# Mutations in a minibinder against a bacterial MABP domain-containing protein

Target sequence: MPNSKLAITNFTIQSIGSAGPQYEHGWEFFPTDLNATVRGNYIYCGFQQGTTDPVTEVNFIAYDGAQSAPIPGWEWSPEDLNKGAKGQYIYMYWRRGNGHKPITSMTFLVTSSSTPPQISGYTQVGCDLNKGAGGEYIWAYYSNTAQPFAFKKELFERA

Starting binder sequence: MSKEIYIYLFEVEYKNKDGDLVRQPFELILEDENGKDLEPTSENILDAAEEELKKYAKSYDYDIKGKRFFVRVIQVLKVN

Co-folded model of the target and the binder:
Amino acid sequence: MPNSKLAITNFTIQSIGSAGPQYEHGWEFFPTDLNATVRGNYIYCGFQQGTTDPVTEVNFIAYDGAQSAPIPGWEWSPEDLNKGAKGQYIYMYWRRGNGHKPITSMTFLVTSSSTPPQISGYTQVGCDLNKGAGGEYIWAYYSNTAQPFAFKKELFERA
Amino acid sequence: MSKEIYIYLFEVEYKNKDGDLVRQPFELILEDENGKDLEPTSENILDAAEEELKKYAKSYDYDIKGKRFFVRVIQVLKVN
């Protein structure tokens, strides 16, 4: 049973040619394809959990040009989350400490509205992850209280 | 309140045609237009997982007939 003090301790971005995250030892993945509205690679946000040096802040920022380094003071993934689409380059940033509360979970929604919906227990952060691609919007959220796995894994069988 | 939406994020774990263990995420969106609570049951989740995997399999030469799979509900989100 997870300890209620578990928080996210690291992020990664996986860009792959087939649907579904490729799981590696020590990494879990949030289920939403962050590149859901375009042809090409699937993009998933991976995470690790623990009690030591948790992530406390996260952001998603759009630029007119590709970036080659993180914002000073922030960690990042160098993967453009809007890869393969026309429009802006979008990167995930995170950092630790600074007196902020640990982040315990994230979620992502694909919507048809330019206004991100509110999700109970979550705070919307960053830009539309599909910015400039037209059609649908992809919103990111973090929580300081929710856990990334709501229920235990159960075996289900169908003939 | 006119509408409540619950989003159930789940994943299906199965062996693909190459024998590799794959975990494929899916979502189920439930709307409660009149305040009626919509709670997932194991059967509702399993039905949704099977349907999503069937749709997915048409794109990827994967036959789910006679196969076992595991389902885990990852997140339950209330959208306001």

All structures and binding changes described here are computational predictions, not experimental observations.

## Ile7Leu and Pro25Tyr

When Ile7Leu and Pro25Tyr are introduced into the starting binder, the first parent, predicted binding declines. In the parent, Ile7 rests against target Leu109 and Pro25 against target Pro31. The candidate cannot be reliably placed on the target; tyrosine may be too bulky for the proline's site.

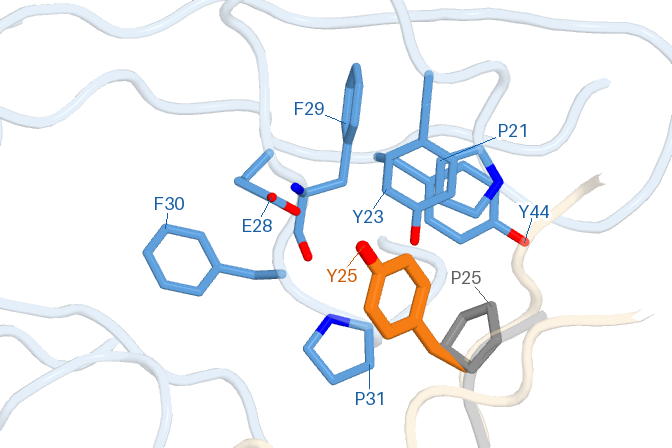
Pro25Tyr overlaid on the parent's pose near target Phe29 and Pro31, with the old side chain gray, the new one orange and target residues blue. These views use one predicted model apiece and draw its polar contacts as dashes; the description keeps to bonds found in a majority of the models.

## Glu13Asp, Tyr56His, Phe69Arg and Val79Glu

Glu13Asp, Tyr56His, Phe69Arg and Val79Glu together are predicted to be detrimental to binding, and the binding mode becomes uncertain. Binder positions 13 and 56 had no stable contacts. Phe69 lay against target Arg158 and Val79 against target Pro117, so the mutations risk putting like charges together and a carboxylate on a nonpolar surface.

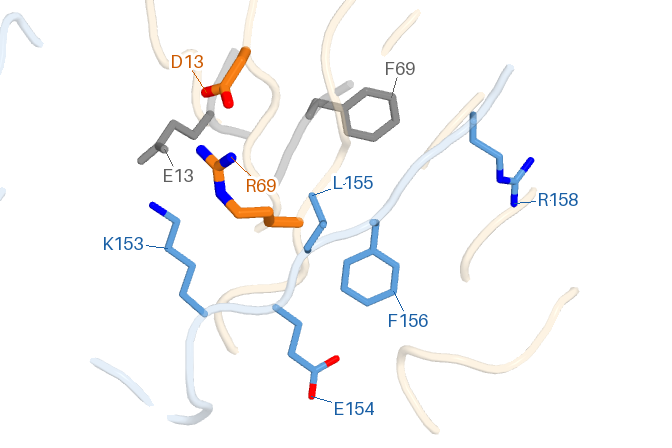
Phe69Arg and Glu13Asp overlaid on the parent's pose, with target Phe156 and Arg158.

## Leu9Lys, Tyr56His, Phe70Ile and Ile74Thr

Combining Leu9Lys, Tyr56His, Phe70Ile and Ile74Thr is predicted to improve binding. Lys9, on the first strand, trades leucine's contact with target Pro31 for a hydrogen bond to the target's Phe108 backbone. His56 reaches target Ala19 and Ile70 settles against target Lys153, while Thr74 largely gives up target Phe149. The new contacts may outweigh the lost ones, and this candidate becomes the parent.

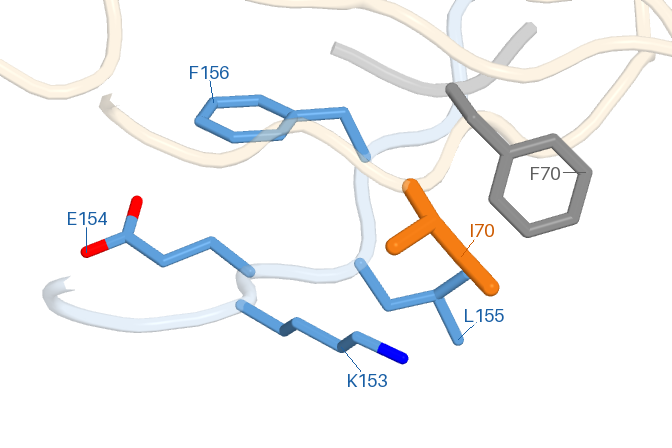
Phe70Ile beside target Lys153 through Phe156.

## Ser59Asn and Gln75Glu

With Ser59Asn and Gln75Glu, predicted binding improves greatly, and the binder shifts position. Gln75, on the third strand, bonded to the target's Met106 backbone; Glu75 instead hydrogen-bonds to target Tyr122, whose hydroxyl suits a carboxylate. Binder Lys9 switches to target Ser105 and the Met106 backbone, and Asn59 brushes target Pro21 through Tyr23. The rearranged polar network may explain the gain. Both mutations are carried forward.

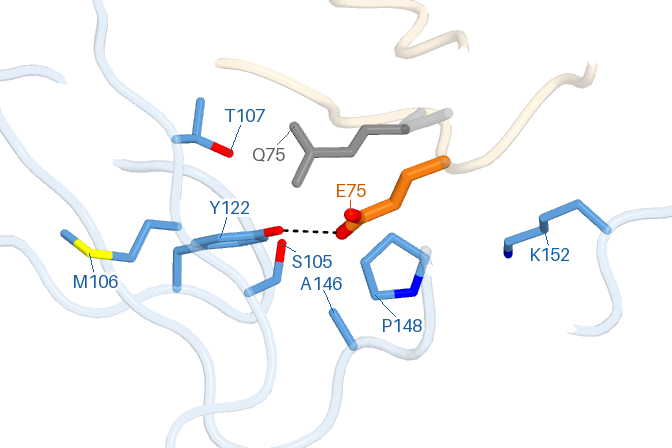
Gln75Glu with target Ser105, Met106 and Tyr122.

## Glu27Lys and Arg68Ile

Glu27Lys with Arg68Ile is expected to be very detrimental to binding, and no dependable complex emerges. Glu27 lay against target Pro31, and Arg68 formed a salt bridge with target Glu157 that isoleucine cannot make. Either change could be responsible.

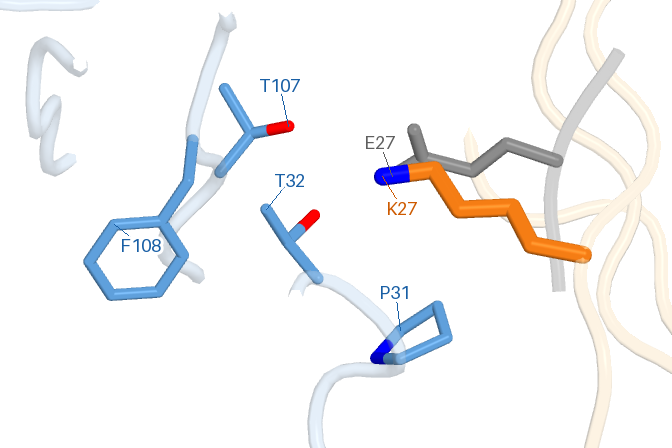
Glu27Lys near target Pro31 and Thr32.

## Glu11Asn, Asp20Asn, Glu43Gln and Lys55Trp

Glu11Asn, Asp20Asn, Glu43Gln and Lys55Trp are predicted to impair binding severely. Asn11 removes a like charge near target Glu28 and bonds to the target's Phe29 backbone, while Asn20 loses only faint contacts. However, the binder's helix gives up the Glu43 salt bridge to target Arg158 and the Lys55 contact with target Gly20. The pose moves, and binder Lys9 releases target Ser105.

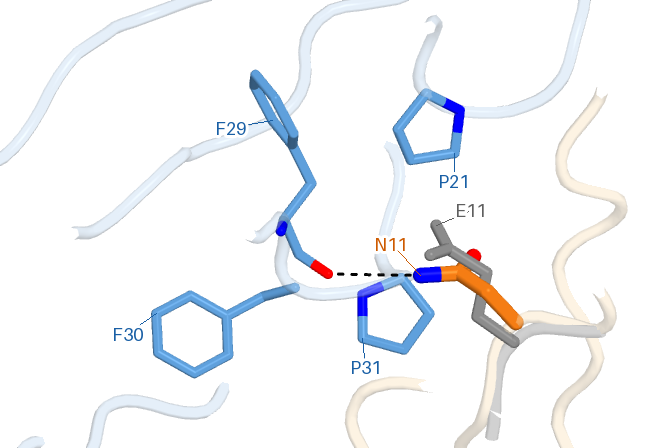
Glu11Asn near target Phe29 and Pro31, with the parent overlaid on the new pose.

## Gln24Arg, His56Tyr, Asn59Ser and Asn80Arg

When Gln24Arg, His56Tyr, Asn59Ser and Asn80Arg are introduced, predicted binding falls sharply. Arg24 gains a salt bridge with target Glu28 but forfeits glutamine's bond to the target's Phe29 backbone. Ser59 takes over from His56 in bonding to the target's Pro21 backbone, and Arg80 keeps asparagine's bonds. Binder Lys9 again loses target Ser105, but these exchanges do not clearly explain so large a drop.

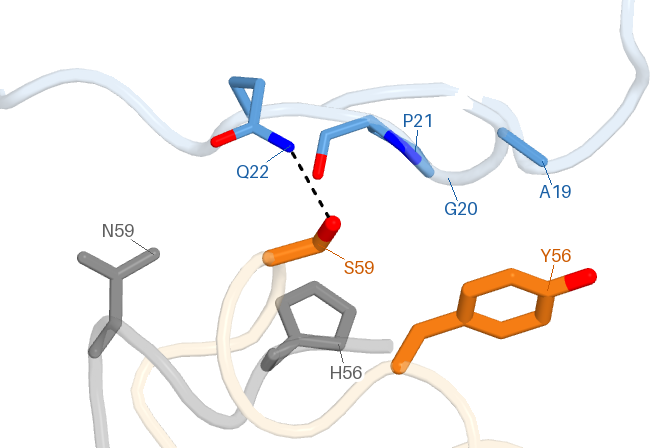
Asn59Ser and His56Tyr near target Ala19 through Gln22, with the parent overlaid on the new pose.

## Ile7Tyr and Val71Leu

Ile7Tyr with Val71Leu is computed to be highly detrimental to binding, leaving the binder's position unresolved. Ile7 only skimmed target Leu109 and its neighbours, whereas Val71 met target Phe156 through both packing and a backbone hydrogen bond. Larger side chains may crowd these strand positions.

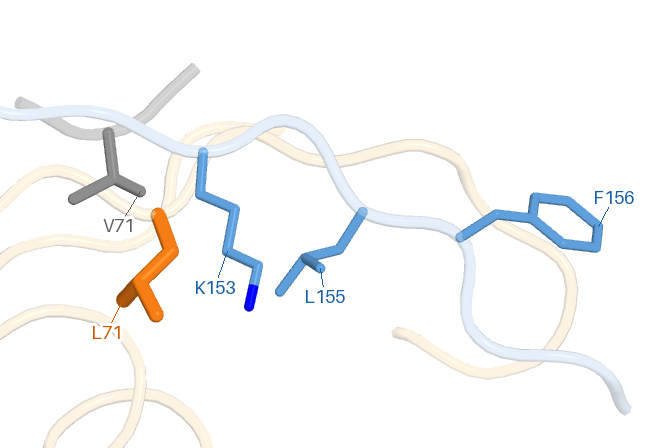
Val71Leu beside target Leu155 and Phe156.

## Glu52Gln and Glu75Asp

Glu52Gln and Glu75Asp are expected to weaken binding greatly. Gln52 loses only marginal contacts. Asp75 keeps the charge but is one methylene shorter, and no longer bonds to target Tyr122. The binder shifts and its Lys9 leaves target Ser105, suggesting that reach matters at position 75.

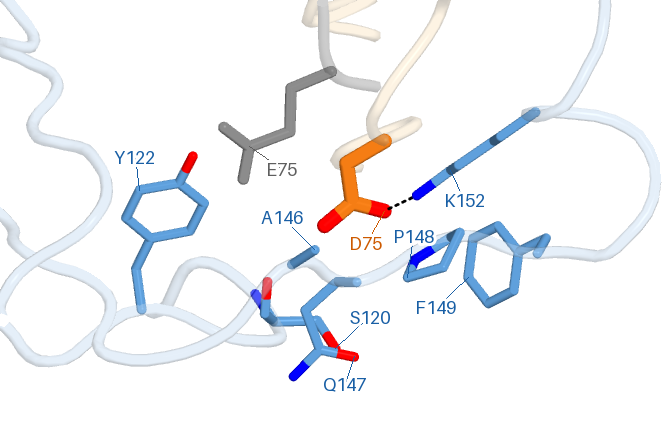
Glu75Asp with target Ser120, Tyr122 and Phe149.

## Glu11Val and Val79Ile

When Glu11Val and Val79Ile enter the parent, predicted binding improves. Val11 makes no stable contact but removes the acid near target Glu28, plausibly relieving repulsion, and binder Arg23 now lies against that glutamate. Ile79 covers target Leu109 and Pro117, as valine did. This candidate becomes the parent.

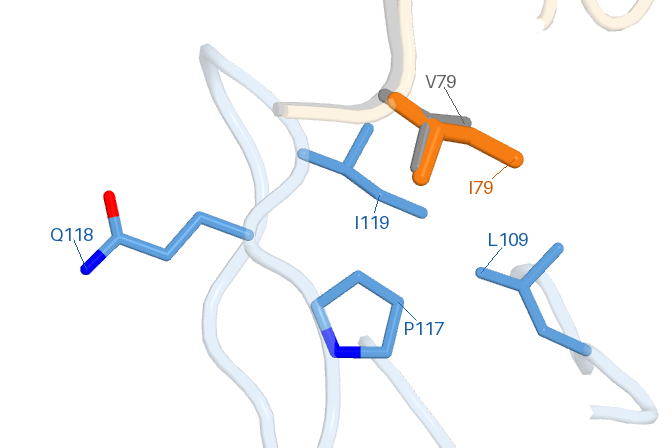
Val79Ile against target Leu109 and Pro117.

## Arg68Gln and Arg72Asp

Arg68Gln with Arg72Asp is predicted to be detrimental to binding. Binder position 68 is peripheral before and after. Arg72 lay along target Glu154, whereas Asp72 contacts target Lys152, and the charge reversal may disturb the fit. Elsewhere, binder Lys9 loses target Ser105 and Met106, and binder Gln24 swaps target Phe29 for Pro21.

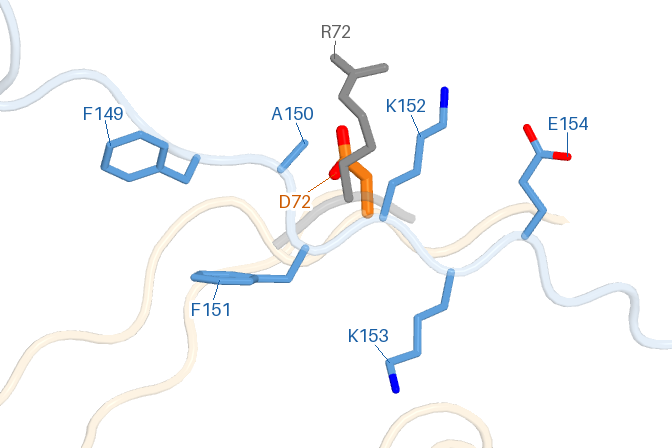
Arg72Asp near target Lys152 and Glu154.

## His56Val, Asn59Tyr, Val73Ile and Glu75Tyr

His56Val, Asn59Tyr, Val73Ile and Glu75Tyr are expected to impair binding severely, and no credible pose is found. In the current parent, His56 bonds to the target's Ala19 backbone, Asn59 to target Ser18 through Gly20, and Glu75 to target Ser105 and Tyr122; Val73 contacts target Phe151. The replacements presumably disrupt both polar sites at once.

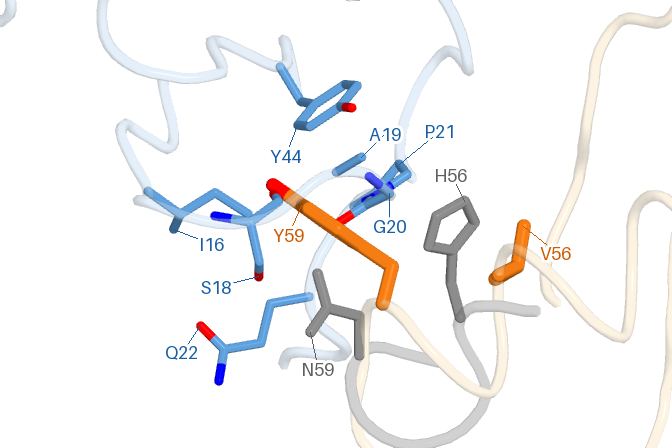
Asn59Tyr and His56Val overlaid on the parent's pose beside target Ser18 through Gln22.

## Asp20Glu and Lys54Ile

On introducing Asp20Glu and Lys54Ile, predicted binding declines steeply. The longer Glu20 forms hydrogen bonds to target Tyr23 and His25, and Ile54 loses only a glancing contact with target Ala159. Binder His56, however, detaches from target Ala19, so the new bonds may come at the expense of the loop's fit.

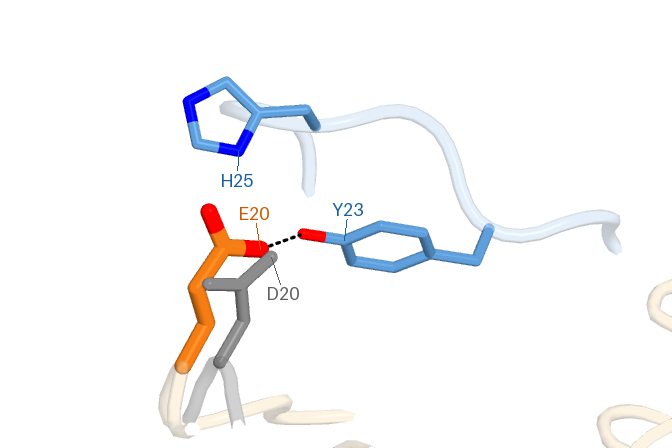
Asp20Glu with target Tyr23 and His25.

## Asp61Glu and Glu75Ile

Asp61Glu with Glu75Ile is modelled as strongly detrimental to binding. Glu61 loses aspartate's contact with target Tyr23, and the nonpolar Ile75 cannot hydrogen-bond to target Ser105 or Tyr122. Binder Lys9 and His56 also release target Ser105 and Ala19, respectively.

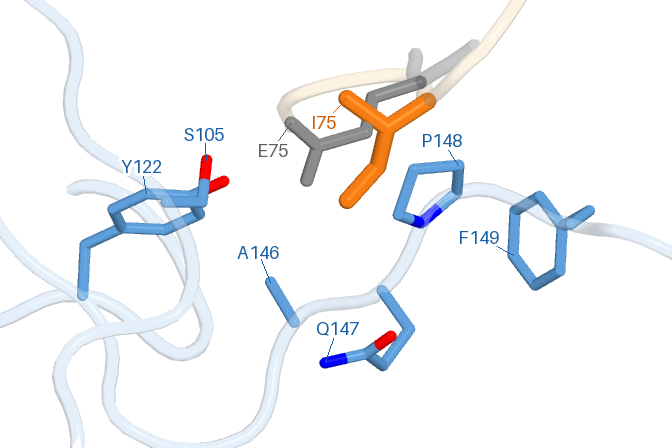
Glu75Ile near target Ser105 and Tyr122.

## Asn59Lys and Gly66Arg

Asn59Lys and Gly66Arg are predicted to impair binding substantially. Lys59 still bonds to target Ser18 but loses the bonds to the target's Ala19 and Gly20 backbone, which a compact amide may serve better. Arg66 finds no partner where glycine grazed target Arg158. Binder Lys9 and Glu75 both lose target Ser105.

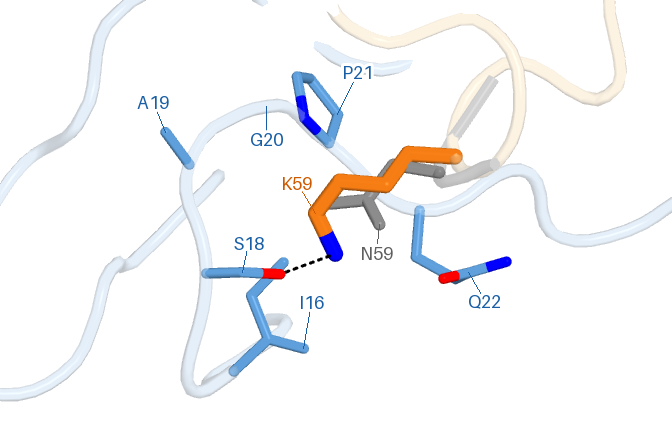
Asn59Lys beside target Ser18, Ala19 and Gly20.

## Arg23Asn, Gln24Asp, Phe26Leu and Glu27Arg

When Arg23Asn, Gln24Asp, Phe26Leu and Glu27Arg alter the binder's second strand, predicted binding drops markedly. Asn23 loses the salt bridge to target Glu28, Asp24 loses the bond to the target's Phe29 backbone, and Arg27 loosens the contact with target Pro31. Leu26 remains peripheral. The strand appears to lose most of its grip.

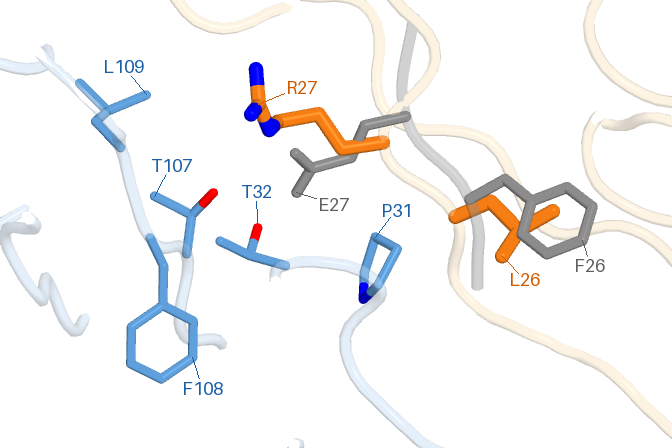
Glu27Arg and Phe26Leu near target Pro31 and Thr107.

## Asn16Phe and His56Met

Asn16Phe with His56Met is expected to be very unfavorable for binding. Phe16 gains packing against target Tyr23, but Met56 lacks histidine's hydrogen-bonding ring and leaves target Ala19. Binder Asn59 also loses its bonds to target Ser18 and Gly20, suggesting that the two loop residues support each other.

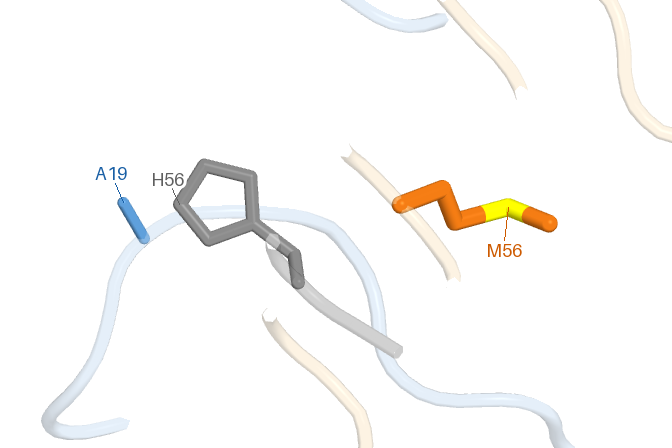
His56Met near target Ala19.

## Glu27Gln and Ile79Val

Glu27Gln and Ile79Val are predicted to make little difference to binding, and the parent is retained. Gln27 stays against target Pro31 and adds a bond to the target's Phe108 backbone, while Val79 keeps isoleucine's contacts. This hints that Glu11Val drove the earlier gain, although Gln27 could mask a cost of the reversion.

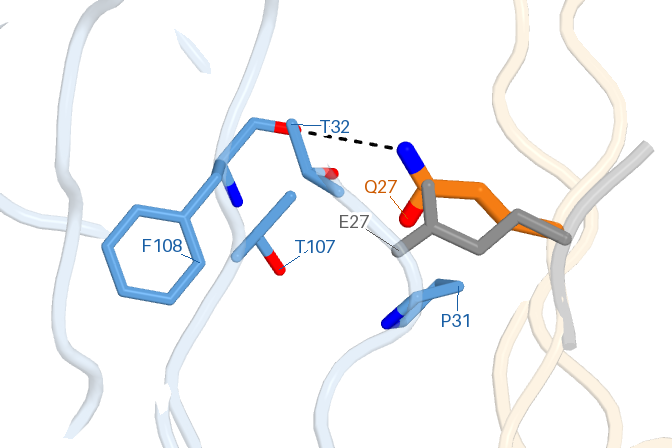
Glu27Gln with target Pro31 and Phe108.

## Gln24Leu, Phe69Gly, Glu75Tyr and Leu77Ile

With Gln24Leu, Phe69Gly, Glu75Tyr and Leu77Ile, predicted binding declines sharply and the complex is poorly defined. The mutations remove the amide bonded to the target's Phe29 backbone and the carboxylate bonded to target Ser105 and Tyr122. They also reshape the leucine nestled among target Thr107, Ile119 and Tyr122, while glycine may destabilize the binder's third strand.

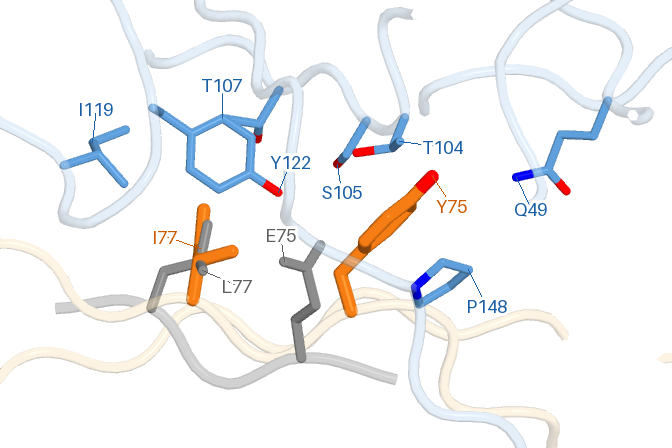
Glu75Tyr and Leu77Ile near target Ser105, Thr107, Ile119 and Tyr122.

## The final design and the target's preferences

The best design carries Leu9Lys, Glu11Val, Tyr56His, Ser59Asn, Phe70Ile, Ile74Thr, Gln75Glu and Val79Ile. It is predicted to bind far better than the starting binder, with a confidently modelled interface.

Final binder sequence: MSKEIYIYKFVVEYKNKDGDLVRQPFELILEDENGKDLEPTSENILDAAEEELKKHAKNYDYDIKGKRFIVRVTEVLKIN

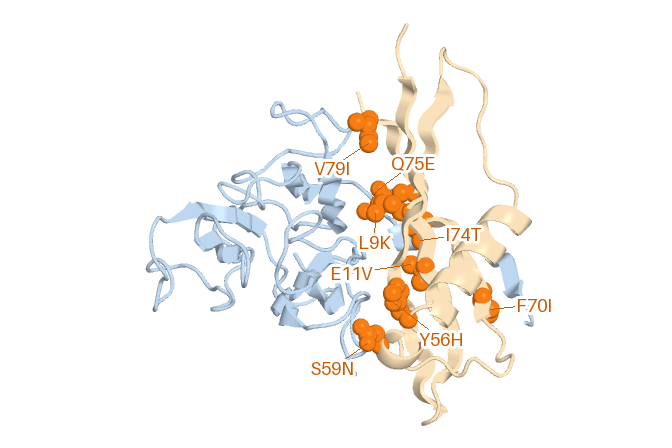
The final complex, with the target pale blue, the binder pale orange and side chains differing from the start as orange spheres.

Because mutations were always combined, preferences at single positions are inferences. The predictions favor binder Lys9 and Glu75 as polar anchors, both bonding to target Ser105, with lysine also reaching target Met106 and Thr107 and glutamate reaching target Tyr122. In the binder's loop, they favor His56 and Asn59, whose polar side chains engage target Ser18 through Gly20. On its second strand, they favor Arg23 opposite target Glu28, Gln24 at the target's Phe29 backbone, a compact Pro25, and glutamate or glutamine at position 27.

Nonpolar binder residues complete the modelled interface: Leu46 near target Phe156, Val73 at target Phe151, Leu77 at target Ile119, and Ile7 with isoleucine or valine at position 79 around target Leu109.

The predictions argue against an acid at binder position 11 or 79, a base at 27, and a shorter, nonpolar or aromatic replacement for Glu75. They also discourage adding peripheral contacts at the cost of the hydrogen bonds made by binder Lys9, His56 and Asn59.